User: The target is the bacterial sigma factor SigB regulation protein RsbQ.

Target sequence: MSLLPSLLSPSDITLRNNIQIFGKGEETILLAHGFGCNQNMWRFITPYLEEHYTIVLFDYVGSGTSDVSTYQAERYRSLEGYALDIIEICDALELSQVLYVGHSVSATIGHIVAIQRPDLFKALVMVCPSPCFLNIDQHYSGGFEQSDLEELLNLMDKNYIGWGTYLAPLVMGVTDTMEEPEQEVSDTLVQELLTSFCSTDPTYSKPFAKATFLSDYRHLLMDIKQPCLIIQSEHDALVPVEVGYFMQSQIPDAKLDIINGKGHCLHMTYPLKILNSIQNFMAHTS

Starting minibinder: RRRYEGLTEEEIEERREERREEFRANLEFFIYVIELFDDDGDDEDSPERMLEEVLEYLRERNQ

Advisor: Every structure and binding effect discussed here is a computer prediction rather than a measurement.

User: In the first trial, does the binder swap Arg20Ser enhance binding to the target?

Advisor: No, it is predicted to reduce binding. Arg20, in the binder's first helix, rests against the target's Glu145 and forms a salt bridge with Asp148. Serine manages a hydrogen bond to Asp148 but loses the Glu145 contact. This acidic patch seems to prefer a long, positive side chain. The starting design remains the incumbent, the best so far.

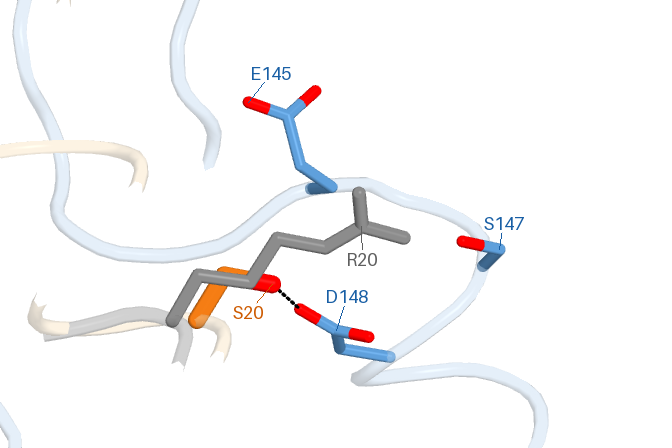
Arg20Ser, with the old side chain in gray, the new one in orange, and target residues Glu145, Ser147 and Asp148 in blue. Throughout, dashed lines are the polar contacts of just the one model drawn; the text goes by what most predictions agree on, which may be fewer bonds.

User: Give a verdict on Asn62Thr: tighter, looser, or same binding?

Advisor: About the same, as modelled. Asn62, at the end of the binder's second helix, touches the target's Thr175 and Thr177, while threonine reaches only Thr175. The lost contact appears to matter little, and the incumbent stays.

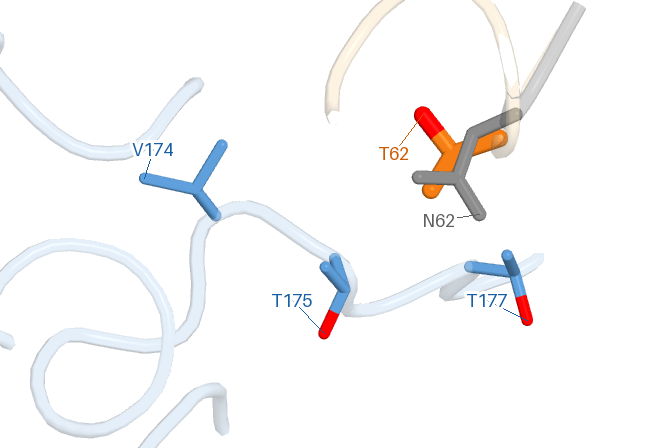
Asn62Thr beside target residues Val174, Thr175 and Thr177.

User: Is Phe23Leu something I'd regret ordering, binding-wise?

Advisor: Probably; predicted binding gets worse. From the first helix, Phe23 lies against the target's Phe144, Asp148 and Leu152. Leucine loses Leu152, and the binder's Ile31 also comes away from the target's Leu155. Although still hydrophobic, leucine probably fills this space less well than a broad ring, so Phe23 is retained.

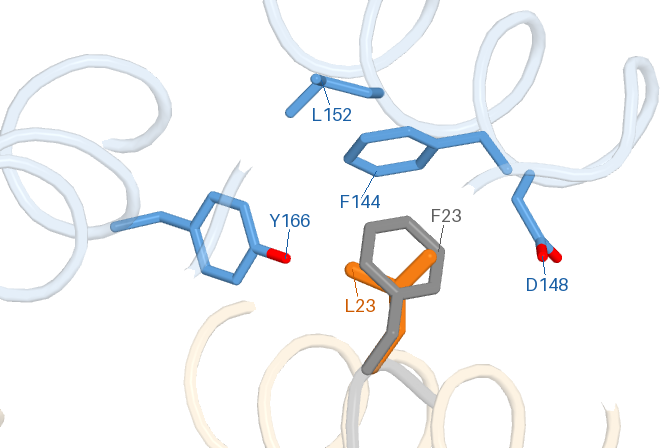
Phe23Leu among target residues Phe144, Asp148, Leu152 and Tyr166.

User: Would Tyr4Leu be a stronger or a weaker candidate for binding the target?

Advisor: Neither; the predictions make it roughly equivalent. Tyr4, in the binder's opening loop, sits against the target's Val241, Glu242 and Tyr245, and leucine meets the same residues. Neither the ring nor its hydroxyl seems essential, but with nothing gained, tyrosine stays.

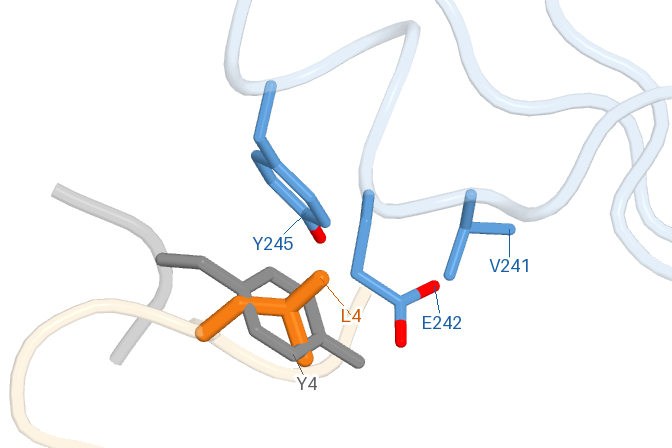
Tyr4Leu next to target residues Val241, Glu242 and Tyr245.

User: Does Arg24Ala enhance binding?

Advisor: No, computed binding weakens. Arg24, a helical turn beyond Arg20, forms salt bridges with the target's Asp148 and Glu151. Alanine makes no lasting contact. The binder's Arg20 also loses its bridge to Asp148, and Ile31 loses the target's Leu155, which suggests Arg24 helps seat this stretch of helix. The swap is dropped.

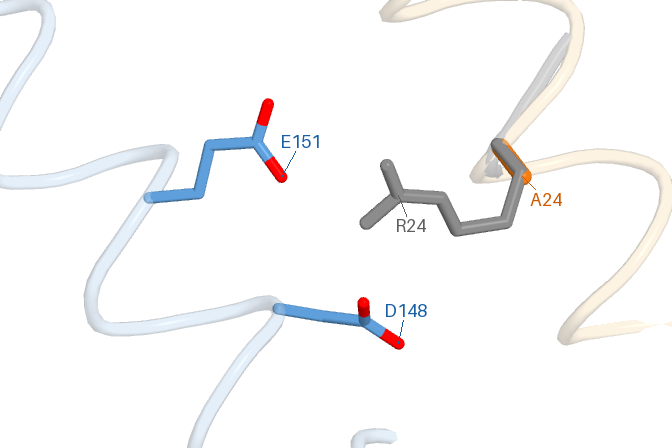
Arg24Ala opposite target residues Asp148 and Glu151.

User: What is the verdict on Glu22Leu: tighter, looser, or the same?

Advisor: Much the same, by prediction. Glu22, in the first helix, only grazes the target's Thr175, and leucine finds no stable partner. A hydrophobic side chain presumably has little to offer where it cannot settle against the target. The incumbent is unchanged.

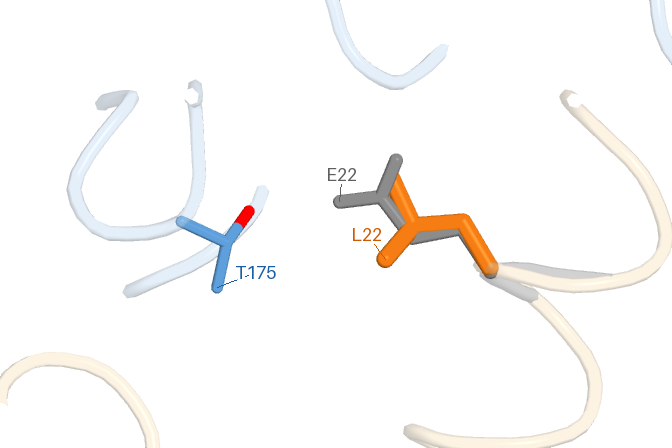
Glu22Leu near target residue Thr175.

User: Would I regret ordering Arg19Glu?

Advisor: Probably; predicted binding gets far worse. Arg19 reaches from the first helix into a target loop, hydrogen bonding to the backbone of Asp236 and Ala237 and leaning on Pro240. Glutamate gives up all of this and merely brushes the target's Gly143, while the binder's Arg24 loses its bridge to Glu151. Arginine can donate hydrogen bonds to backbone carbonyls, whereas charged glutamate cannot, and its negative charge likely suits this acidic surface poorly. Arg19 stays.

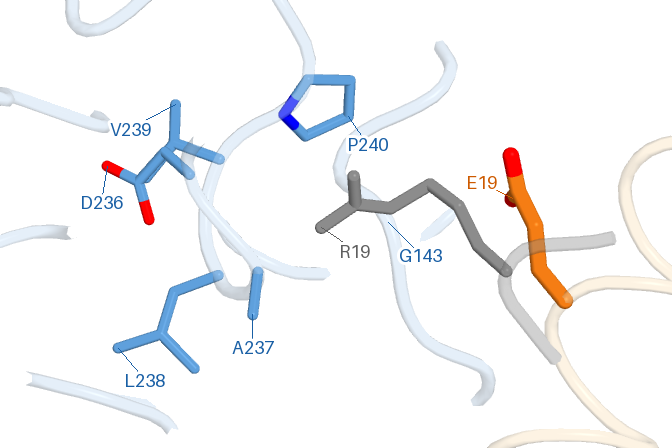
Arg19Glu with target residue Gly143 and the loop from Asp236 to Pro240.

User: Is Pro47Tyr a stronger or a weaker candidate?

Advisor: Neither; it looks equivalent in the model. Pro47, early in the second helix, touches the target's Ile161. Tyrosine does too, but its extra bulk finds no new partner, and the binder's Leu51 loses contact with the target's Gln191. Proline is kept.

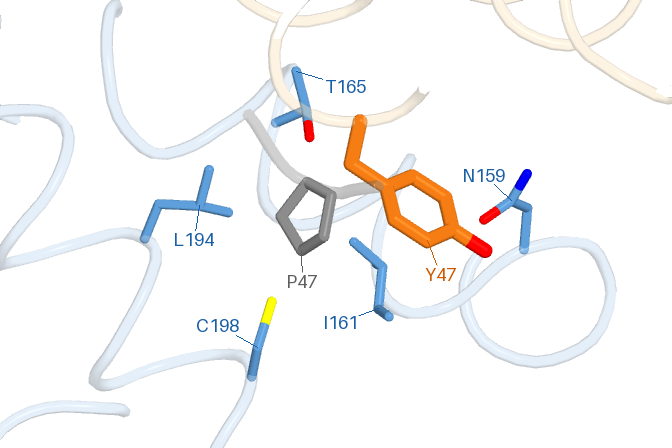
Pro47Tyr with target residues Asn159, Ile161, Thr165, Leu194 and Cys198.

User: Does Arg16His improve binding to the target?

Advisor: No, it is expected to reduce binding. Arg16, in the first helix, lies along the target's Asn135 and Ser141, hydrogen bonding to Ser141 and to the backbone of Asp137 and Tyr140. Histidine holds on to Ser141 alone. It is probably too short to span this loop and offers fewer hydrogen bond donors, so arginine remains.

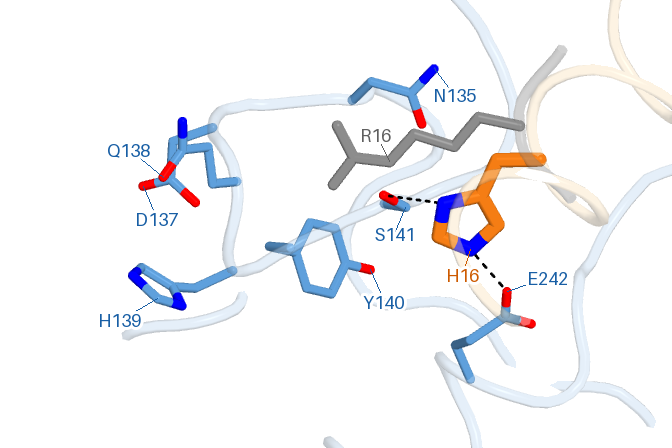
Arg16His with target residues Asn135, Asp137 through Ser141, and Glu242.

User: Tighter, looser, or the same for Ile34Gln?

Advisor: About the same, computationally. Ile34, late in the first helix, rests on the target's Asn159, and so does glutamine. That polar neighbour seems to accept either a hydrophobic or a polar side chain. The incumbent keeps isoleucine.

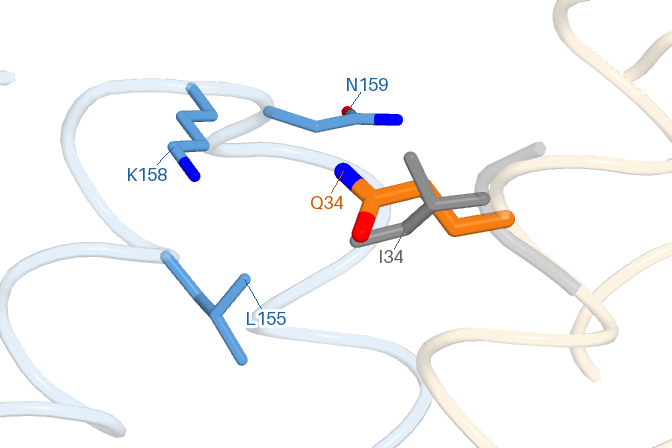
Ile34Gln near target residues Leu155, Lys158 and Asn159.

User: Is Val54Phe an order I'd regret?

Advisor: No, it is predicted to improve binding. Val54, in the second helix, scarcely reaches the target's Thr165 and Pro169. Phenylalanine settles against Tyr166, Pro169 and Leu170, apparently filling a hydrophobic space that valine leaves open.

Its neighbours adjust too. The binder's Leu27 gains the target's Tyr166, and Phe30 and Leu51 gain Thr165, while Asn26 loses Tyr166 and Phe30 loses Leu155 and Trp163. The design carrying Phe54 becomes the incumbent.

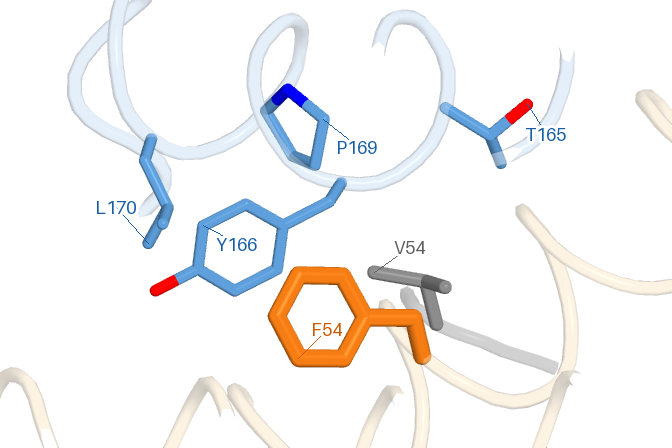
Val54Phe against target residues Thr165, Tyr166, Pro169 and Leu170.

User: On that incumbent, would Tyr4Ile make a stronger or a weaker candidate?

Advisor: Neither; modelled binding is about equal. The binder's Tyr4 now contacts the target's Glu242 and Tyr245, and isoleucine keeps both. As with leucine, an aliphatic side chain seems an adequate substitute in this loop, with no clear advantage. Tyr4 stays.

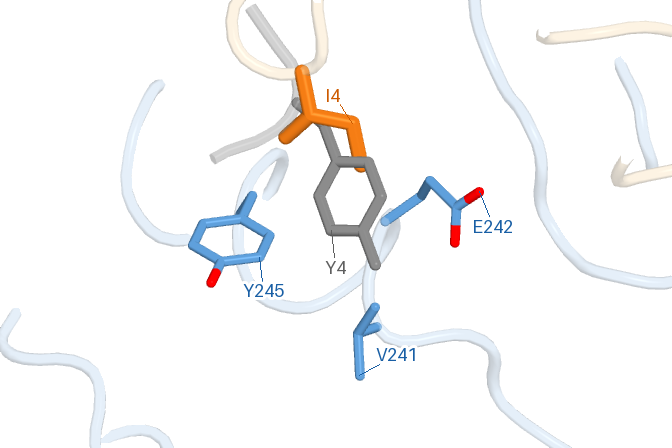
Tyr4Ile beside target residues Val241, Glu242 and Tyr245.

User: Does Arg19Val enhance binding?

Advisor: No, it lowers predicted binding. Valine sits against the target's Gly143, giving up the backbone hydrogen bonds to Asp236 and Ala237 and the contact with Pro240. The binder's Arg15, Phe30 and Leu55 pick up packing on the target's Glu242, Leu155 and Pro169, respectively, without making up the loss. Since neutral valine also does worse, glutamate's charge is unlikely to be the whole explanation for that earlier drop. Arginine's reach and hydrogen bonds seem to matter, and it is retained.

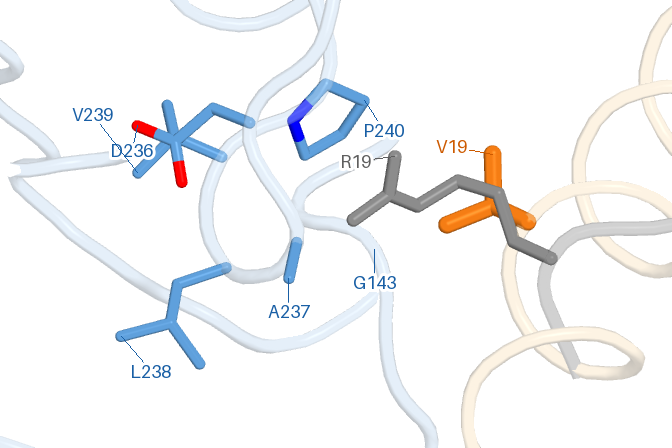
Arg19Val with target residues Gly143 and Asp236 through Pro240.

User: Give a verdict on Phe30Tyr: tighter, looser, or the same?

Advisor: Looser, according to the prediction. Phe30, in the first helix, lies against the target's Gly162, Thr165 and Tyr166. Tyrosine keeps these and adds a hydrogen bond to the backbone of Gly162, while the binder's Leu58 gains the target's Val174. The contacts therefore don't explain the result. One possibility is that burying the hydroxyl costs more than its hydrogen bond repays. Phe30 stays.

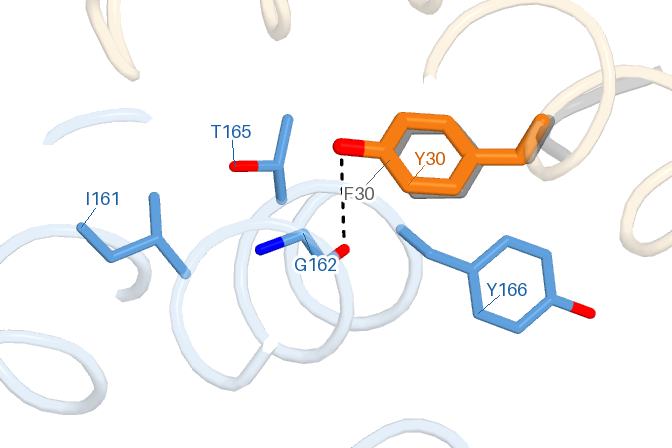
Phe30Tyr among target residues Ile161, Gly162, Thr165 and Tyr166.

User: Would I regret ordering Phe54Gln?

Advisor: Probably; computed binding gets worse. Where the binder's Phe54 fits against the target's Tyr166, Pro169 and Leu170, glutamine only skims Thr165, Tyr166 and Pro169. The binder's Asn26 regains the target's Tyr166 and Phe30 regains Trp163, partly restoring the arrangement seen with valine. With both a small hydrophobic residue and a longer polar one falling short, the site appears to favor a large nonpolar surface. Phe54 is kept.

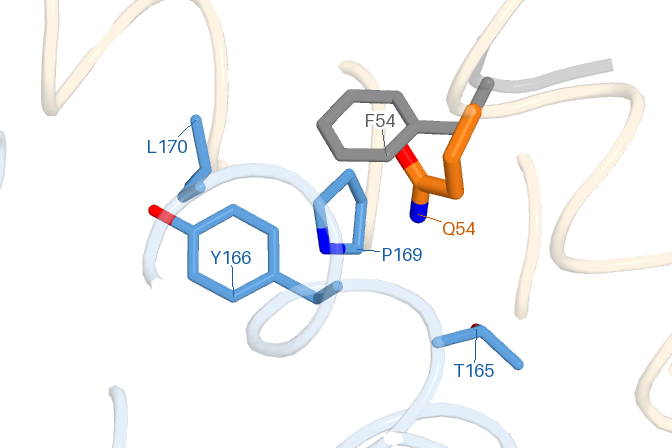
Phe54Gln facing target residues Thr165, Tyr166, Pro169 and Leu170.

User: Would Leu27Phe be a stronger or a weaker candidate?

Advisor: Stronger, the predictions suggest. In the incumbent's first helix, Leu27 contacts the target's Glu151 and Tyr166. Phenylalanine keeps both and extends to Leu152 and Leu155, and the binder's Ile34 also gains Leu155. The larger ring seems to cover the hydrophobic surface between these target helices more fully. The design with Leu27Phe + Val54Phe becomes the incumbent.

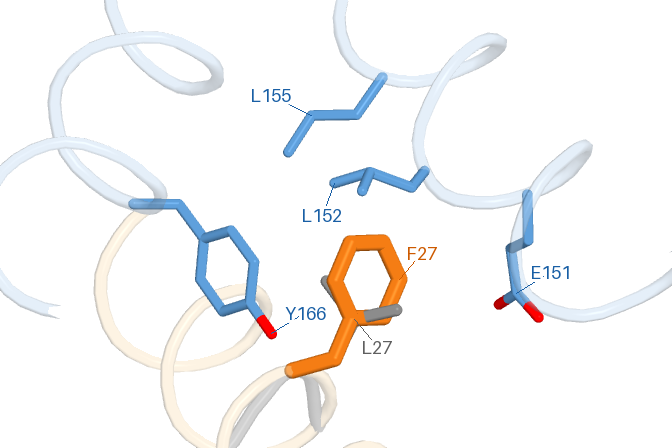
Leu27Phe among target residues Glu151, Leu152, Leu155 and Tyr166.

User: With both phenylalanines in place, does Tyr4Ile enhance binding?

Advisor: No, predicted binding is essentially unaltered. Here the binder's Tyr4 touches the target's Val241 and Tyr245, while isoleucine touches Glu242 and Tyr245. Trading one partner for another makes little apparent difference at this tolerant loop position, and the incumbent stands.

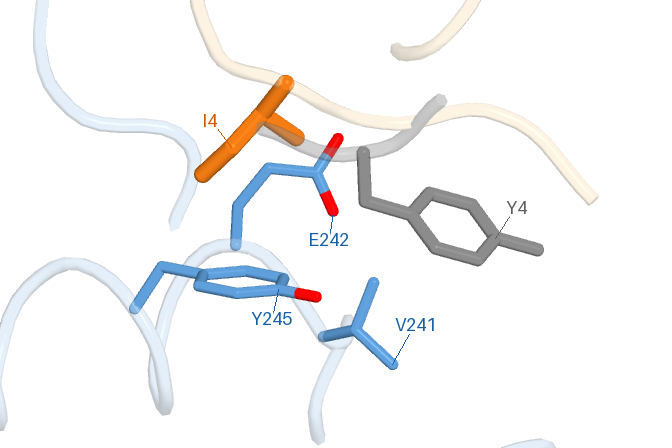
Tyr4Ile alongside target residues Val241, Glu242 and Tyr245.

User: Which design comes out best overall?

Advisor: The one carrying Leu27Phe + Val54Phe. It is predicted to bind far better than the starting design, and its interface is modelled with confidence.

Final sequence: RRRYEGLTEEEIEERREERREEFRANFEFFIYVIELFDDDGDDEDSPERMLEEFLEYLRERNQ

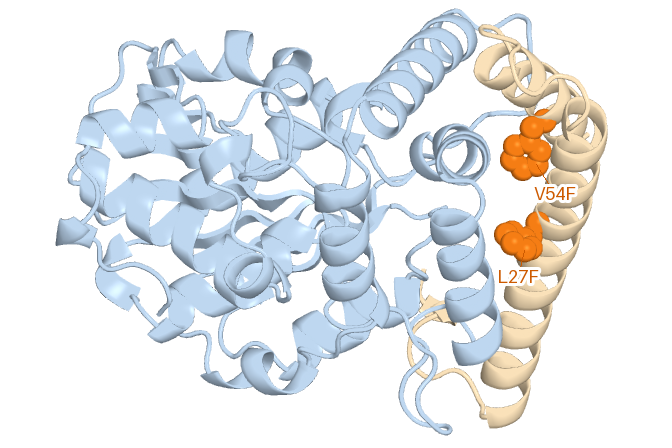
The whole final complex, with the target in pale blue, the binder in pale orange, and the side chains that differ from the start as orange spheres.

User: So what does this target want from a binder?

Advisor: The predictions favor an aromatic cluster alongside a row of arginines. Phenylalanine is preferred at binder positions 23, 27, 30 and 54. Phe23 meets the target's Phe144, Phe27 covers Leu152 and Leu155, and Phe27, Phe30 and Phe54 all gather around Tyr166, with Phe54 also reaching Pro169 and Leu170. Both improvements come from enlarging a hydrophobic side chain in this region.

The binder's Arg16 and Arg19 supply long hydrogen bond donors to the backbone of target loops, while Arg20 and Arg24 pair with the acidic patch at Asp148 and Glu151. The model also shows salt bridges from the binder's Arg15 and Arg59 to the target's Glu242 and Asp187, and hydrophobic packing by the binder's Leu51, Leu55 and Leu58, though no trial swaps these. Binder positions 4, 22, 34, 47 and 62 tolerate the swaps tried, without clear benefit.

The predictions argue against smaller side chains at 23, 27 or 54, a polar one at 54, and an added hydroxyl at 30. They also disfavor shorter replacements for the arginines at 16, 19, 20 and 24, above all glutamate at 19.